# Side-chain recognition between a nanobody and a DUF2958 protein

A tryptophan, flanked in sequence by a glutamate and a glycine, sits on a strand in the binding site of a DUF2958 domain-containing protein from Desulfovibrionaceae. Variants of a nanobody against this target are each compared with the running best. All structures and binding effects are computed rather than measured, and may be mistaken.

Target: MTTKSKGLVPRMPRLYETEDTPADEKLIWAHFFFGDSHWYAAEFDGKDTFFGYAVLNGDMMNSEWGYFSLAELTELKVGPFVVCVEDGWRVREFKEVMSERHGGGWNG

Starting nanobody: QVQLVESGGGLVQPGGSLRLSCAASGFPFDYYIMNWVRQPPGKGLEWVSGISHGGGRKTYADSVEGRFTIIRDNDKKMVYLQMTSLKTEDTAVYYCAREKRRVGFGSGGEDDVEGQGTQVTVSS

The predicted pose of the binder on its target:
């Protein structure tokens, strides 16, 4: 009888579930974007609040970890443009995402 | 219960050095940025320095940049403020404070807990 060790459909961790994982190694489960603004989600409370990393208006110098609201993102509209969710996102470590998408230089 | 306990203050001559400590307990420390704020005699609170969740980003008020260094140790749940080249205008009660940093649209962070403070007096 096979054990279902890796066959579970993974879900984004709840808030604080990855508190023992260093920030650089936290998995990023979703990418929201709007122009040069990006939100990378690592944890979600199941309702509205994410913990993750944000780059606002391409400003890597001021990019940082913090909390952001699903409702606030979904309510943003500038003309016809809204915040988008990246299709086909691959879950991987934060440092890998930052190196691939922003060339490094993130704030821990 | 959430606690922040400051220590390390004292009387020091101009040009001297002190290291302030802040011991945190009762909350998931790594999920907050930490700030030092101070209250000079007869004045309101002024922000001094802040440090990101992992310690990779440190920010300072113009008046202390180059003289003060903020440090955190997430394993020990401690924040420090290393002060050098102290001036009489650095005389104040120093508080540490946690901040739940918001990175969505709108306002920045929420400081919601600070300790009792530690007195720093710089005088000849």

Numbering is sequential along each chain and follows no antibody scheme. Every swap is in the binder.

## 1. P28Q/R57K/K100D/R102K

Predicted binding by the P28Q/R57K/K100D/R102K variant trails far behind that of the start. Originally, binder Pro28 rests on target Tyr16, binder Arg57 hydrogen-bonds to target Asn62, and binder Lys100 lies against target Tyr67, which binder Arg102 grazes. The variant cannot be placed reliably, so its contacts cannot explain the loss.

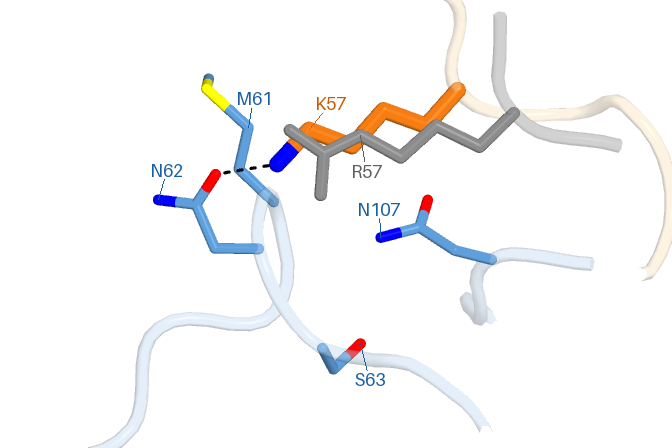
R57K, with the old side chain gray, the new one orange, and target Met61, Asn62, Ser63 and Asn107 blue. Only one of the repeated predictions is pictured each time, with dashes for its possible hydrogen bonds; a bond that most other predictions lack is treated as absent in the text.

## 2. R101E

Modelled affinity following R101E decreases sharply. Binder Arg101, in CDR3, forms a salt bridge with target Glu64 and pairs its backbone with that of target Tyr67. The variant has no dependable binding geometry, plausibly because the swap brings two negative charges together.

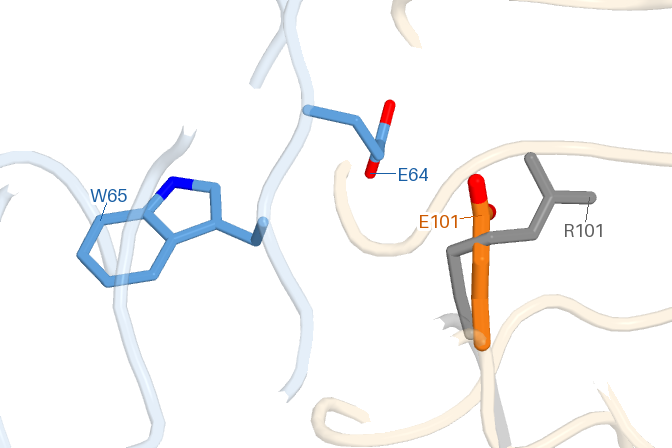
R101E beside target Glu64 and Trp65.

## 3. G104T

What G104T does is boost predicted binding, giving a new running best. The CDR3 glycine only skims the surface. Threonine packs against target Phe68 and Leu73 and hydrogen-bonds to target Glu72 and the Ser69 backbone, while its own backbone bonds to target Trp39. Its methyl and hydroxyl groups appear to suit this partly greasy, partly polar spot. Binder Ser107 also gains a hydrogen bond to target Glu64.

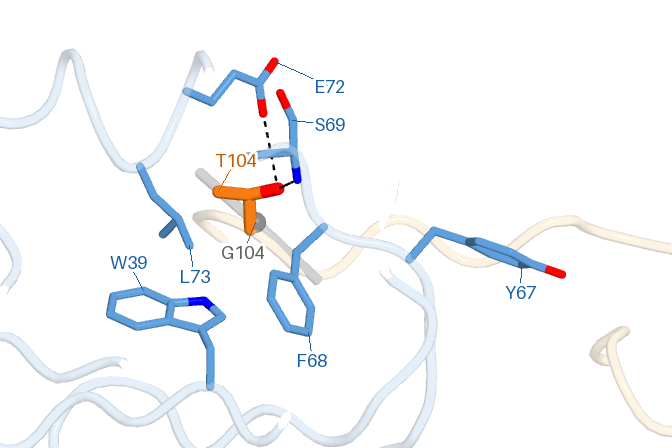
G104T among target Trp39, Phe68, Ser69, Glu72 and Leu73.

## 4. P28L/Y31F

Computed binding by the P28L/Y31F variant falls far short of the running best. In CDR1, Pro28 and Tyr31 both contact target Tyr16, and the binder tyrosine hydrogen-bonds to target Lys26, Glu43 and the Glu19 backbone. Losing its hydroxyl is a likely cause, but the variant's placement is uncertain and the proline swap may contribute.

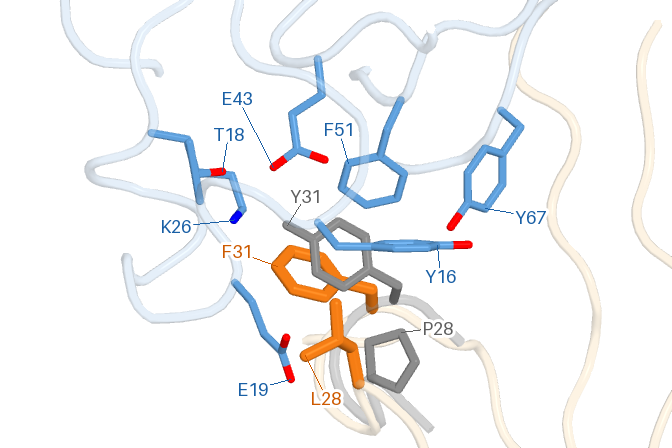
P28L/Y31F laid onto the earlier design's pose, near target Tyr16, Glu19, Lys26, Glu43 and Phe51.

## 5. D30S/G54F/K58T/D111F

Following D30S/G54F/K58T/D111F, predicted affinity increases, and all four swaps carry forward. In CDR2, Gly54 hardly reaches target Gly108, whereas phenylalanine lies against target Ala23, Lys26, Trp65 and Gly108. Binder position 30 stays peripheral, and positions 58 and 111 make no lasting contact. The added ring is the likeliest source of the gain, though it is not tested alone.

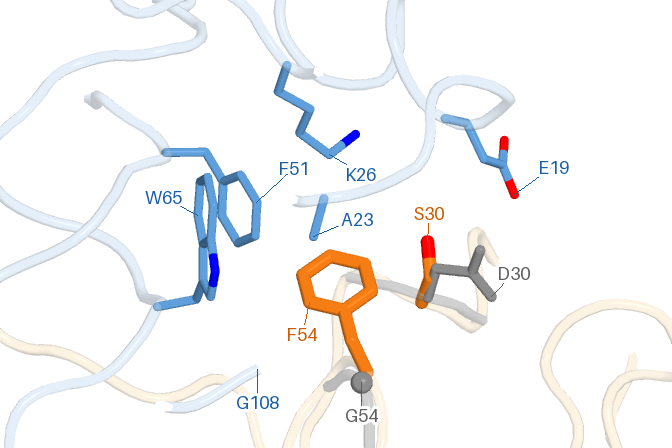
G54F and D30S with target Glu19, Ala23, Lys26, Trp65 and Gly108.

## 6. R57N

R57N leaves modelled binding essentially as it was, and the running best keeps arginine. This CDR2 position trades a hydrogen bond to target Asn62 for packing against target Asn107. The two loop contacts seem to be of similar worth.

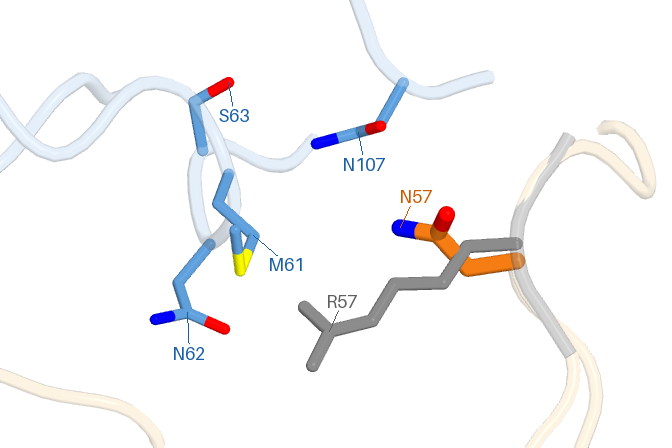
R57N near target Asn62 and Asn107.

## 7. F105Y

Predicted binding by the F105Y variant resembles that of the running best, which is retained. Binder Phe105 leans on target Glu72 and Leu76, while tyrosine keeps only the leucine contact. Either ring apparently covers this patch adequately, and the hydroxyl finds no partner on the target.

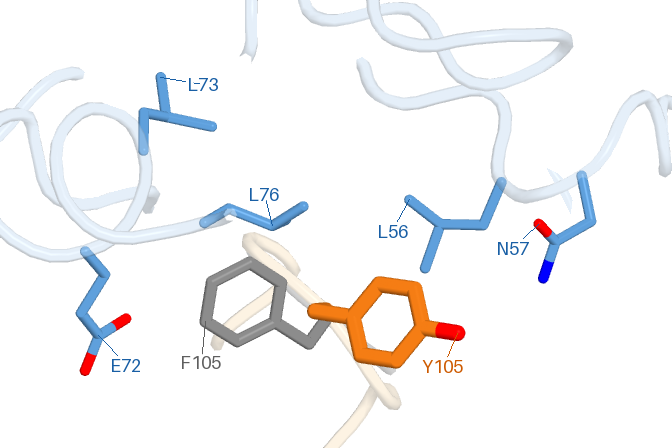
F105Y beside target Glu72, Leu73 and Leu76.

## 8. S30K/F54L

Computed affinity following S30K/F54L decreases relative to the running best. Binder Lys30 gains a hydrogen bond to the backbone of target Glu19. Binder Leu54, however, reaches only target Ala23 and Gly108, giving up Lys26 and Trp65. This suggests that a broad aromatic face fits better than a branched aliphatic group, although the two swaps are not separated.

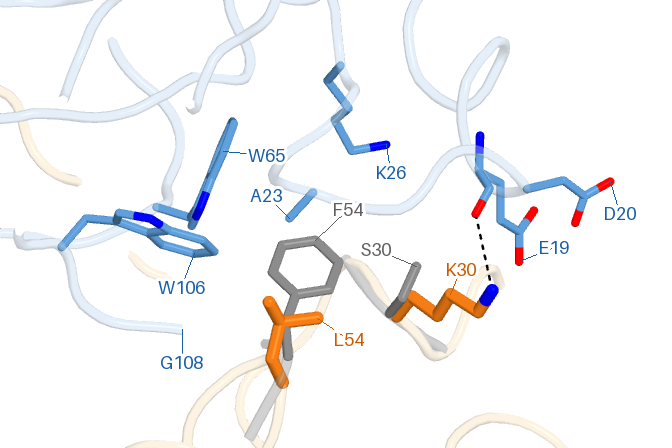
S30K/F54L with target Glu19, Ala23, Lys26, Trp65 and Gly108.

## 9. F29L/G106F

What F29L/G106F does is raise predicted binding, and this variant becomes the running best. Direct contacts do not explain it: binder position 29 loses a faint touch on target Glu19, and binder position 106 still only brushes target Leu56. Nearby, binder Pro28 gains packing against target Glu19 and binder Tyr32 a hydrogen bond to target Tyr16, so CDR1 may settle differently.

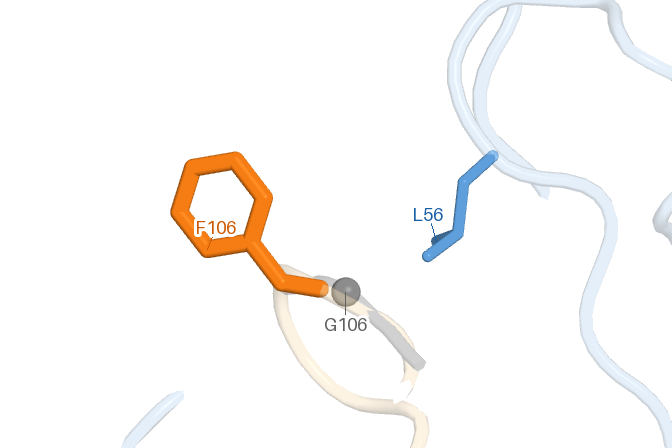
G106F near target Leu56.

## 10. S52E/R57S/F105N/S107I

Modelled binding by the S52E/R57S/F105N/S107I variant lies far below that of the running best. The two original serines lose their hydrogen bonds, to the target's Gly108 backbone and Glu64, and binder Glu52 brings a like charge near that glutamate. Binder Asn105 keeps target Leu76 but loses Glu72, while binder Ser57 exchanges target Asn107 for a backbone bond to Gly108. Repulsion and lost contacts probably share the cost.

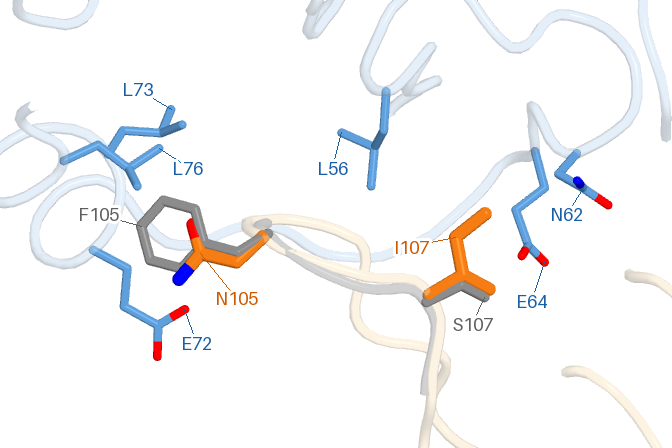
F105N and S107I with target Glu64, Glu72 and Leu76.

## 11. Y31A/S52G/G55A/R102Q

After Y31A/S52G/G55A/R102Q, expected affinity drops steeply. Binder Tyr31 spans target Tyr16, Glu19, Glu43 and Phe51, whereas alanine reaches only Tyr16 and makes none of the hydrogen bonds. Binder position 52 also loses its bond to target Gly108, while binder positions 55 and 102 remain marginal. Removing the tyrosine probably matters most, though no swap is isolated.

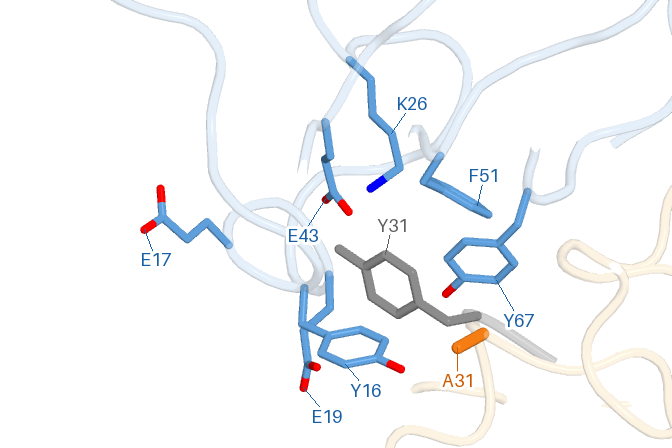
Y31A among target Tyr16, Glu19, Glu43 and Phe51.

## 12. K100D

K100D greatly reduces predicted binding. The long lysine side chain in CDR3 lies against target Tyr67, which the short aspartate scarcely reaches. Binder Thr104 also loses target Phe68, and binder Ser107 its bond to target Glu64. Lost reach, a shifted loop and a negative charge facing an acidic site may all contribute.

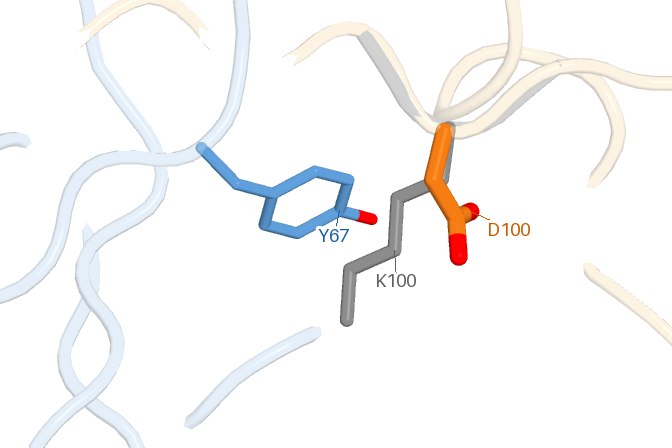
K100D beside target Tyr67.

## 13. P28G/G56D

Computed binding by the P28G/G56D variant trails that of the running best by a wide margin. Glycine gives up the proline's packing against target Tyr16 and Glu19 and may loosen CDR1. In CDR2, aspartate adds packing against target Asn107 and Gly108 and still bonds to the latter's backbone, but binder Ser52 loses its own bond there. Either swap could be responsible.

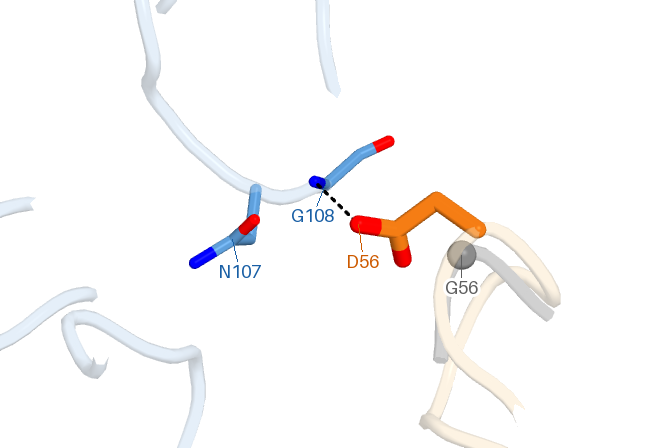
G56D beside target Asn107 and Gly108.

## 14. H53A/F111L

Predicted affinity following H53A/F111L falls sharply. Binder His53, in CDR2, nestles against target Phe51 and Trp65, and alanine leaves both behind. Binder position 111 has no stable contact with either side chain, so the missing histidine ring is the more probable cause.

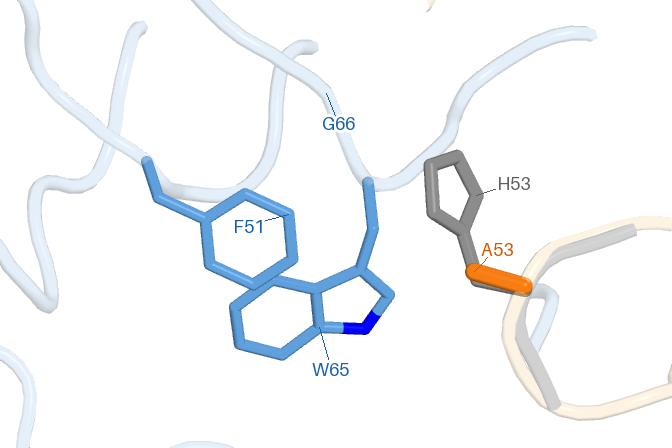
H53A with target Phe51, Trp65 and Gly66.

## 15. R101S

What R101S does is cut modelled binding severely. Serine preserves the backbone pairing with target Tyr67 but loses the packing and salt bridge with target Glu64. Binder Arg57 takes up a bridge to that glutamate without making good the loss. Since neutral and acidic replacements both fare badly, the arginine's reach and charge appear important in themselves.

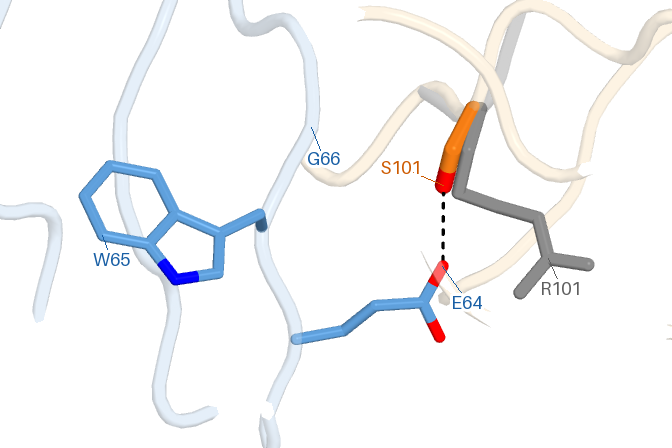
R101S with target Glu64, Trp65 and Gly66.

## 16. Y32H

Predicted binding by the Y32H variant trails that of the running best. Binder Tyr32, in CDR1, both packs against and hydrogen-bonds to target Tyr16. Histidine makes only glancing contact, presumably because it is too short to span the gap.

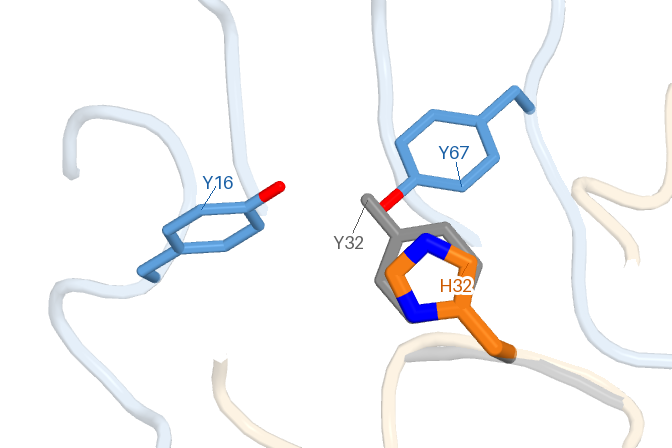
Y32H near target Tyr16 and Tyr67.

## What the target asks of a binder

Variant 9 is the best overall, with predicted binding far above that of the start. It carries F29L/D30S/G54F/K58T/G104T/G106F/D111F.

Final nanobody: QVQLVESGGGLVQPGGSLRLSCAASGFPLSYYIMNWVRQPPGKGLEWVSGISHFGGRTTYADSVEGRFTIIRDNDKKMVYLQMTSLKTEDTAVYYCAREKRRVTFFSGGEFDVEGQGTQVTVSS

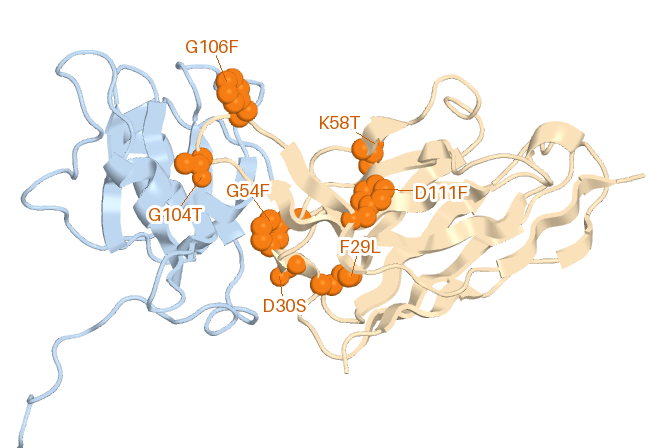
The final complex, with the target pale blue, the binder pale orange and side chains that differ from the start as orange spheres.

In CDR3, the predictions favor long, positive side chains at binder positions 100 and 101: lysine against target Tyr67 and arginine against target Glu64. The backbones of binder Arg101 and Val103 pair with that same strand. Binder position 104 is best served by threonine's mix of packing and hydrogen bonding, and position 105 accepts phenylalanine or tyrosine.

In the other loops, they favor rings. Binder Pro28, Tyr31 and Tyr32 gather around target Tyr16, and binder His53 and Phe54 around target Trp65, although only Tyr32 is tested alone. Binder position 57 tolerates asparagine as well as arginine.

The predictions argue against acidic residues at binder positions 100 and 101, and possibly 52. They also discourage trimming the contacting rings or removing hydroxyl groups that hydrogen-bond to the target.